# Designing a nanobody against an anti-sigma factor antagonist

Our target is an anti-sigma factor antagonist from Rhodocyclales.

Target sequence: MSLDIARDDGQIRVRFSDELNIYTAAAVKDALLALPADGTPCRLDLGDVIEIDCAGLQVVLAALRSLPASTLEACSTPVRDCFALCGLDALLPAAPTSSGAQ

Starting nanobody, numbered sequentially along the chain: QVQLQESGGGLVQAGGSLRLSCTTSGLTSSNPLVSWFRQAPGEEREFVGAIVWSVNMKDYADSVKGRFTISRDNAKNTFYLQMNSLKTEDTAVYYCAADLRPHDLRSEDYDYWGQGTQVTVSS

Co-folded model of the target and the binder:
Amino acid sequence: MSLDIARDDGQIRVRFSDELNIYTAAAVKDALLALPADGTPCRLDLGDVIEIDCAGLQVVLAALRSLPASTLEACSTPVRDCFALCGLDALLPAAPTSSGAQ
Amino acid sequence: QVQLQESGGGLVQAGGSLRLSCTTSGLTSSNPLVSWFRQAPGEEREFVGAIVWSVNMKDYADSVKGRFTISRDNAKNTFYLQMNSLKTEDTAVYYCAADLRPHDLRSEDYDYWGQGTQVTVSS
Repeated sequence: MSLDIARDDGQIRVRFSDELNIYTAAAVKDALLALPADGTPCRLDLGDVIEIDCAGLQVVLAALRSLPASTLEACSTPVRDCFALCGLDALLPAAPTSSGAQ
Repeated sequence: QVQLQESGGGLVQAGGSLRLSCTTSGLTSSNPLVSWFRQAPGEEREFVGAIVWSVNMKDYADSVKGRFTISRDNAKNTFYLQMNSLKTEDTAVYYCAADLRPHDLRSEDYDYWGQGTQVTVSS
């Protein structure tokens, strides 16, 4: 599990890679606590997360709560499925609209 | 019992390179926060760069980004600051700092500090 941070135009972007699960959640939480908690906008990019479980989901939800200017920028298929299973679809970033029927 | 010791400072011409080392002992956390700061005479101490160890998350001050690189040697409990394309403005005492608990990585609120190593960049 690795995190990449980028700073641009007064915003922070954090890209998550690999597994976000019970085995990595504590280290990821510690890294997120090292980010500024002063209202700097923070974009959480979960597009490269290949696996997520309940512990990983709790870290993401805690980050959104503790970083009040934070948003989800992208979510991989495993992340989207986990949110859907837990009834949290409303928190996902908007999906591309592409209607083939109706 | 956490101890930090910097080494590798010295005199170098502008455009040159140096590698600083921070040898650590007593860091018992599985995910320590380790950071480099510098202070030039008559100036405030400023953040240079930091690493969150277990997730390899690195952050750099804009003034050094692209020129300085933080790395680690897990086998030797040593962190490095590789400084390339040095400028006279990089002249300062460089400090490594570490903490066993997470906090804002750019904050100077670290529990443990080295004594500093002088880097002098001549024109």

Every structure and effect here is a computed prediction, with no binding measurements behind it.

## P102V/H103T/L105F/S107T

This CDR3 mutant is expected to be a much weaker binder than our baseline, the starting nanobody. In the baseline, P102 rests against target D30 and L33, while L105 packs on target A34 and hydrogen-bonds to it, backbone to backbone. H103 and S107 make little or no contact. The mutant has no reliable pose, perhaps because removing proline loosens the loop.

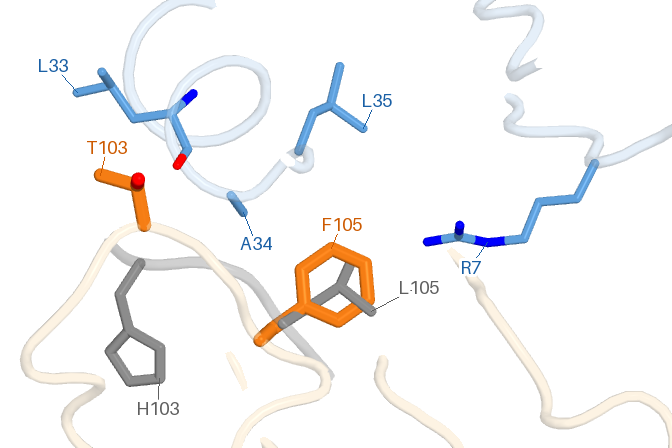
H103T and L105F overlaid on the baseline pose near target L33, A34 and L35, with old side chains gray, new ones orange and target residues blue. Only one of the repeated predictions is pictured each time, with dashes for its possible hydrogen bonds; only those that persist from model to model count as bonds in the text.

## P102V/H103T/L105Y

We expect these substitutions to hurt badly. Again the model cannot place the nanobody with confidence. Restoring S107 and using tyrosine at 105 brings no rescue, so suspicion falls on the shared features: the lost proline, threonine at 103 and an aromatic ring where leucine met target A34.

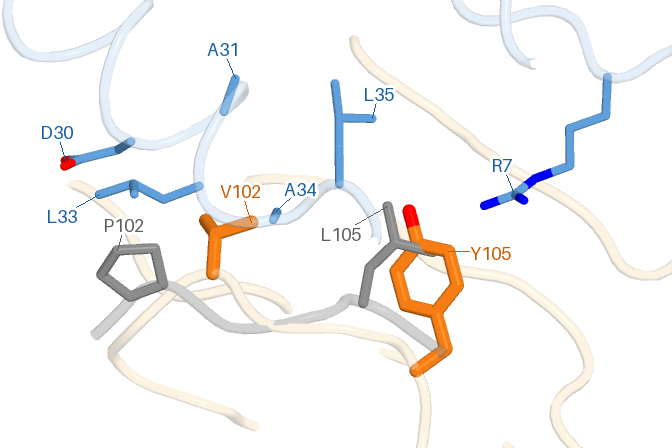
P102V and L105Y overlaid on the baseline pose near target D30, L33 and A34.

## N31K/N56R/R106G

A much weaker binder is expected here. In CDR1, N31 hydrogen-bonds to the backbone of target A27, a job that long, flexible lysine may do poorly. N56 only grazes target L3. Glycine at 106 removes a positive charge near target R7, but also the packing against it. No dependable pose emerges.

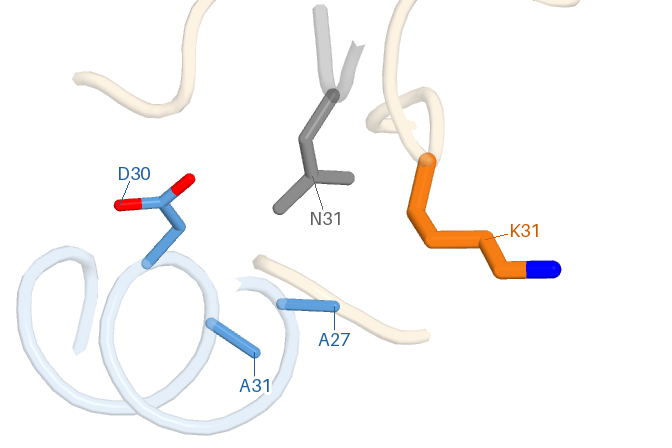
N31K beside target A27, D30 and A31.

## S54I/P102G/L105V/R106S

This combination is expected to hurt severely. S54 hardly meets the target, but the CDR3 substitutions shrink side chains that lean on target D30, L33, A34 and R7. Less packing and a floppier loop could explain why the placement becomes uncertain.

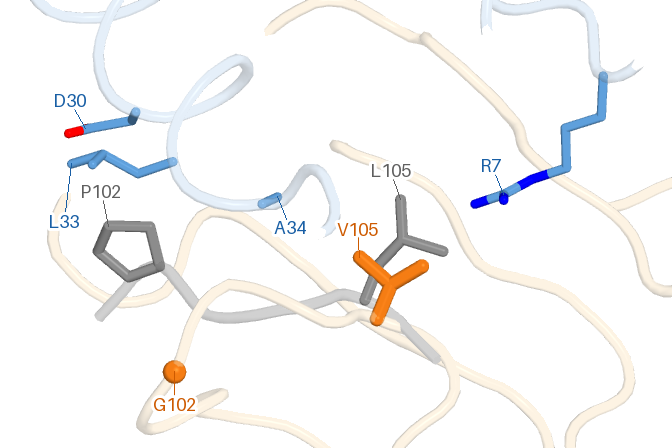
P102G and L105V overlaid on the baseline pose near target D30, L33 and A34.

## S54P/L100D/H103Y/L105M

Together, these substitutions are expected to help. In CDR2, P54 packs on target A27, which serine only brushed. M105 keeps the backbone bond and packing with target A34 and reaches L35, plausibly because methionine is nonpolar and flexible. D100 stays off the target, and Y103 touches it as lightly as histidine did.

Elsewhere, binder M57 gains target L35, and binder D104 packs on target A37 and hydrogen-bonds to its backbone. These gains apparently outweigh the packing lost between binder D59 and target R7, and between binder P102 and target L33. We cannot credit any single substitution, and the whole mutant becomes our baseline.

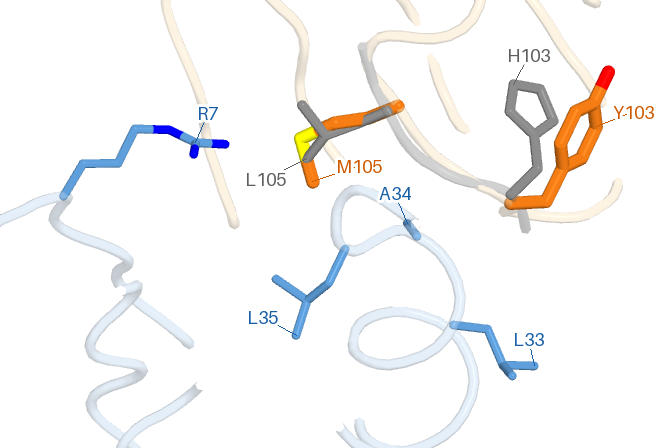
L105M and H103Y beside target L33, A34 and L35.

## L33V/P102K/E108D

This mutant is expected to be a stronger binder. The substituted residues do little directly: binder V33 just brushes target A34, D108 makes no lasting contact, and K102 trades proline's packing on target D30 and A34 for glancing contacts with L33 and A34.

Look next door, though. Binder R101 now packs against target D30 and forms a salt bridge with it, perhaps because the loop has shifted. So proline at 102 is dispensable, at least in this setting. We carry all three substitutions forward as the new baseline.

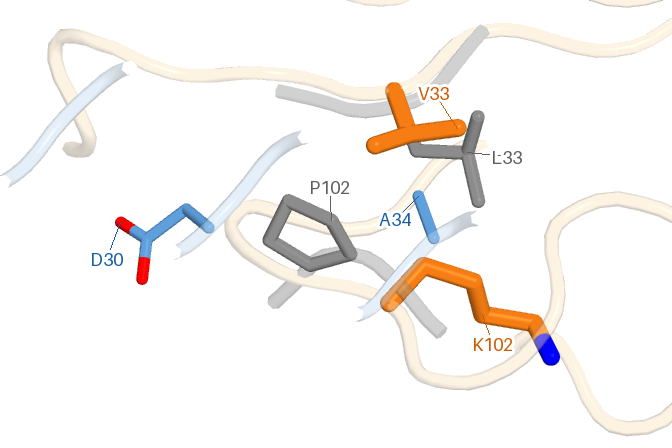
Binder substitutions P102K and L33V beside target D30 and A34.

## R101N/Y103F/D104R/R106G

We expect a far weaker binder, and the model finds no convincing pose. Neutral asparagine cannot keep R101's salt bridge with target D30. In this baseline, Y103 packs on target A37, R106 on P36, and D104 on both, while also hydrogen-bonding to the backbones of target L33 and A37. Reversing its charge and enlarging it may disrupt that close fit.

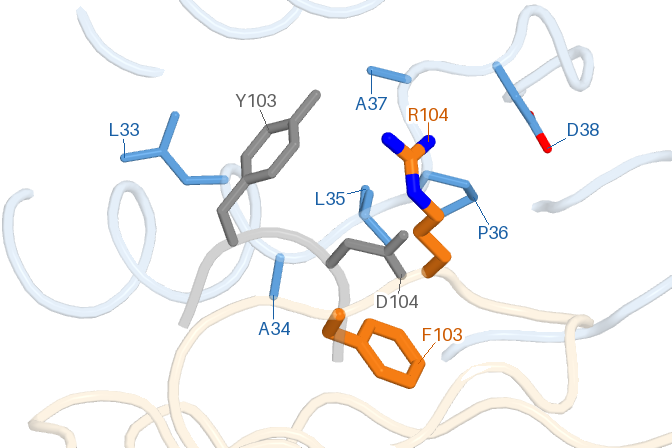
D104R and Y103F beside target L33, P36 and A37.

## V33L/K102V/Y103K/M105L

These substitutions are expected to hurt greatly. This time we have a pose to inspect. V102 packs on target D30 and L33, but binder R101 loses its packing and salt bridge there, suggesting that the neighbors compete for D30. K103 gives up tyrosine's packing on target A37, and L105 keeps only the backbone bond to A34. In CDR1, binder L33 has no steady contact, and N31 stops packing on target A27.

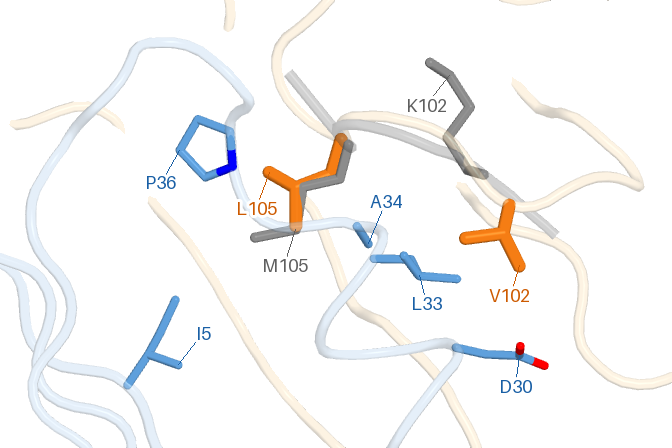
M105L and K102V beside target D30, L33 and A34.

## V55M/D59Y/R101H/Y103H

The expected result is a much weaker binder. V55 sits against target L3 and A27 and pairs its backbone with L3, where methionine may be too long. Tyrosine cannot reproduce D59's salt bridge with target R7, and mostly neutral histidine is a poor stand-in for R101 opposite target D30. Y103's packing is at risk too, and no trustworthy pose remains.

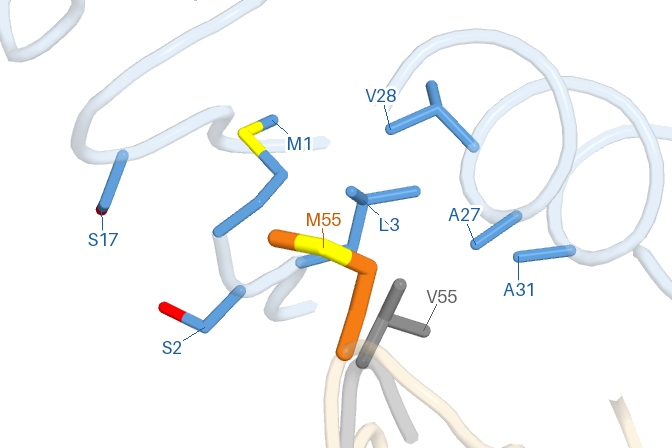
V55M overlaid on the baseline pose near target L3 and A27.

## V55A/D59G/Y103K/D104G

Expect this set to hurt considerably. Alanine offers target L3 and A27 less surface than valine, and the glycines remove the side chains facing target R7, P36 and A37. Lysine also replaces the ring on target A37. The pose becomes uncertain, probably because CDR2 and CDR3 lose support together.

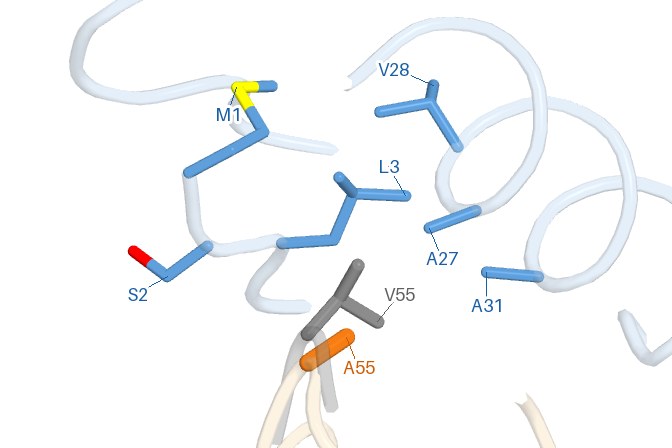
V55A overlaid on the baseline pose near target L3 and A27.

## Y103L/D104Y/R106K

Here we expect a far weaker binder, with no clear placement. All the substituted residues face target P36 or A37. Lysine keeps the charge at 106 and leucine keeps 103 hydrophobic, so D104Y is the most drastic change. With arginine, glycine and tyrosine all appearing in unfavorable mutants, we can tentatively infer that 104 needs aspartate's compact, hydrogen-bonding side chain.

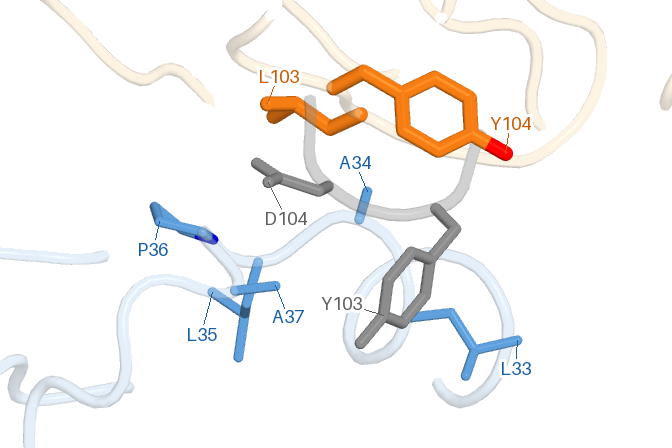
D104Y and Y103L overlaid on the baseline pose near target P36 and A37.

## N31D/V55G/M57V

This trio is expected to hurt substantially. N31 now hydrogen-bonds to target D30, so aspartate would put like charges together. M57 spans a nonpolar patch of target L3, I5, A31 and L35, probably beyond valine's reach, and glycine strips away the packing at 55. The model settles on no reliable pose.

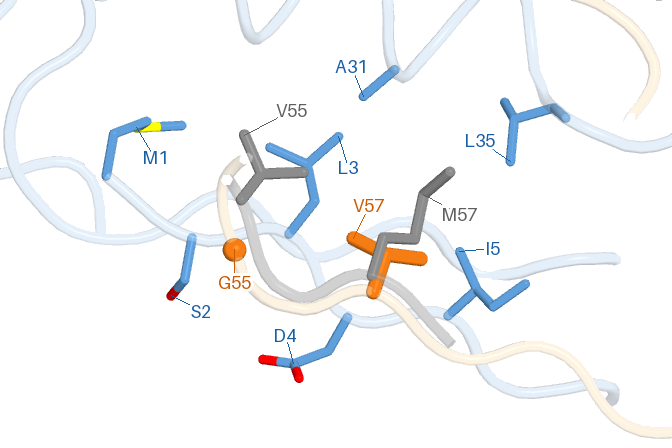
M57V and V55G overlaid on the baseline pose near target L3, I5, A31 and L35.

## N31L/R101I/K102R/Y103F

A much weaker binder is expected, without a dependable pose. The changes at 102 and 103 are conservative, but leucine and isoleucine replace the side chains that give target D30 its hydrogen bond and salt bridge. That may leave the carboxylate facing hydrocarbon it cannot bond with.

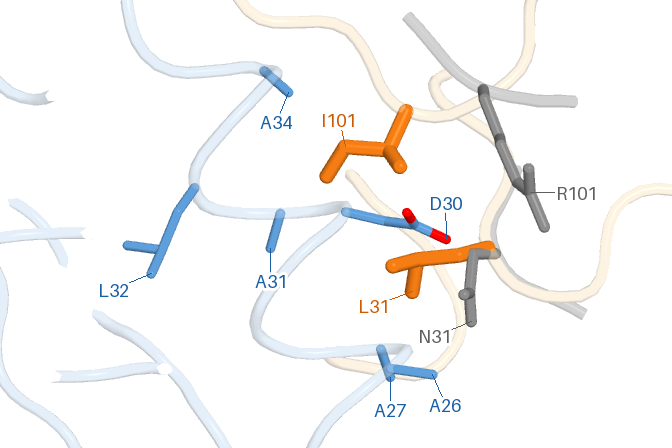
N31L and R101I overlaid on the baseline pose near target A27 and D30.

## P54S/Y103T/M105F/D109E

We expect this mutant to be a far weaker binder. F105 actually packs broadly, on target I5, A34, L35 and P36, and keeps its backbone bond. But S54 and T103 lose the packing on target A27 and A37, and binder R101 no longer packs on target D30. Binder D104's backbone bond shifts from target L33 to A34, while E109 stays clear. Extra contact at one position apparently cannot pay for a poorer fit around it.

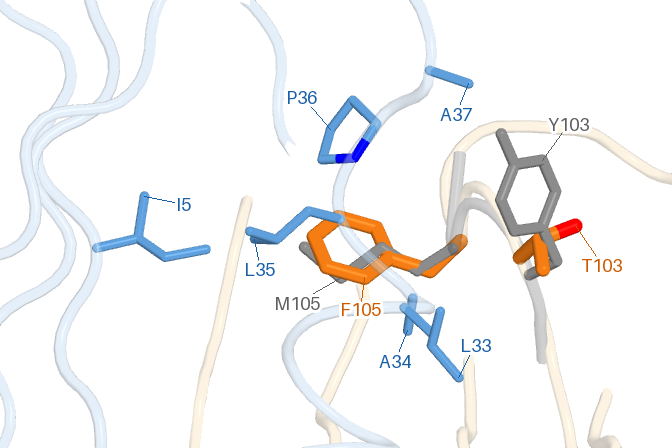
M105F and Y103T beside target I5, A34, L35, P36 and A37.

## V52I/R101E/M105L/R106W

These substitutions are expected to hurt sharply, and the pose is unresolved. Glutamate at 101 would turn attraction to target D30 into repulsion. Isoleucine and tryptophan add bulk where V52 meets target A31 and R106 meets P36, and leucine alters the fit on A34. Removing the like charge near target R7 does not save the combination.

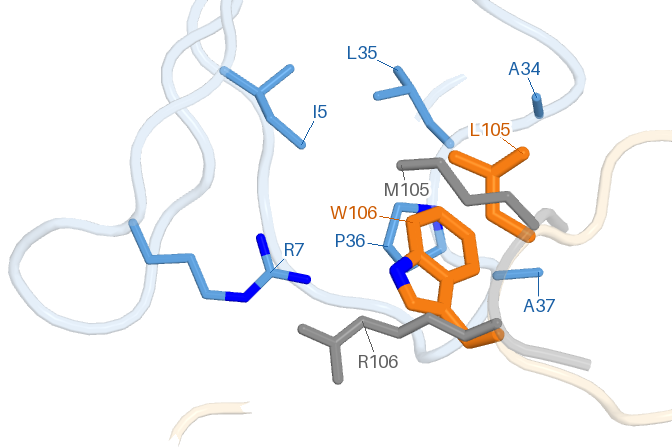
R106W and M105L overlaid on the baseline pose near target R7, A34 and P36.

## N31T/M57T/R101D

The expectation is a much weaker binder. Aspartate at 101 again sets an acid against target D30, and threonine at 31 may be too short to bond with it. Threonine at 57, like valine earlier, probably cannot cover methionine's hydrophobic patch. We get no credible pose.

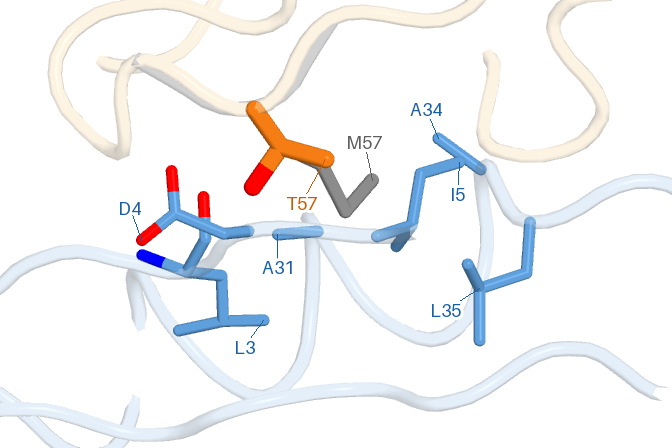
M57T overlaid on the baseline pose near target L3, I5, A31 and L35.

## D100E/K102V/Y103T/D109E

This combination is expected to hurt heavily. Neither glutamate contacts the target steadily. V102 gains a backbone bond with target A34, but T103 only skims the stretch from target L33 to A37. Binder R101 loses its packing on target D30, and binder D104 its backbone bond with target L33. As before, replacing Y103 coincides with disturbed neighbors, hinting that its ring helps position the loop.

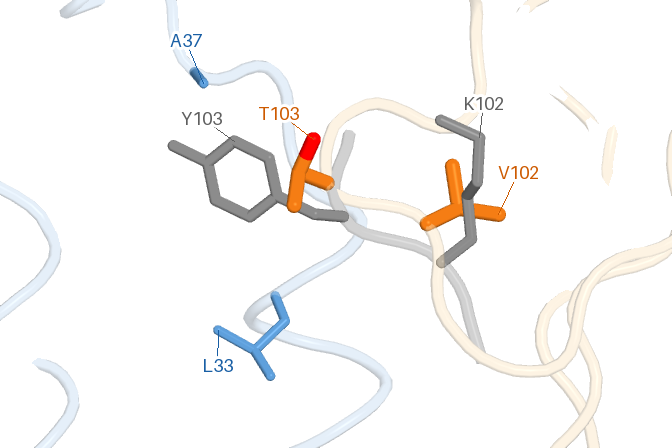
Y103T and K102V beside target L33 and A37.

## What this target wants from a binder

Our best design carries L33V/S54P/L100D/P102K/H103Y/L105M/E108D and is expected to be a much stronger binder than the starting nanobody, with a confidently modelled interface.

Its sequence: QVQLQESGGGLVQAGGSLRLSCTTSGLTSSNPVVSWFRQAPGEEREFVGAIVWPVNMKDYADSVKGRFTISRDNAKNTFYLQMNSLKTEDTAVYYCAADDRKYDMRSDDYDYWGQGTQVTVSS

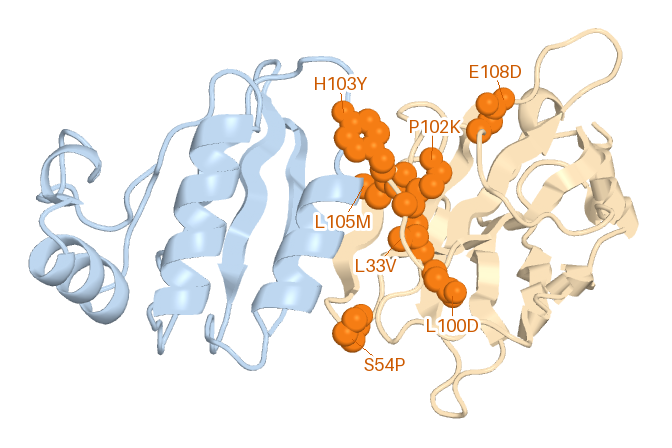
The final complex, with the target pale blue, the binder pale orange and the side chains that differ from the start as orange spheres.

Every mutant combines substitutions, so preferences at individual positions remain inferences. In CDR2, the predictions favor nonpolar side chains of the right size: V52 on target A31, P54 on A27, V55 pairing its backbone with L3, and a long M57 across L3, I5, A31 and L35.

They also favor complementary polar partners: binder D59 for target R7, and binder R101 and N31 for target D30. In CDR3, they favor an aromatic Y103 on target A37, a compact D104 bonding to the target backbone, a flexible M105 on A34 and R106 on P36.

The predictions argue against acidic or nonpolar replacements for the partners of target D30, against shortening binder M57 or resizing V55, and against gaining contacts at 102 or 105 at the expense of the surrounding loop.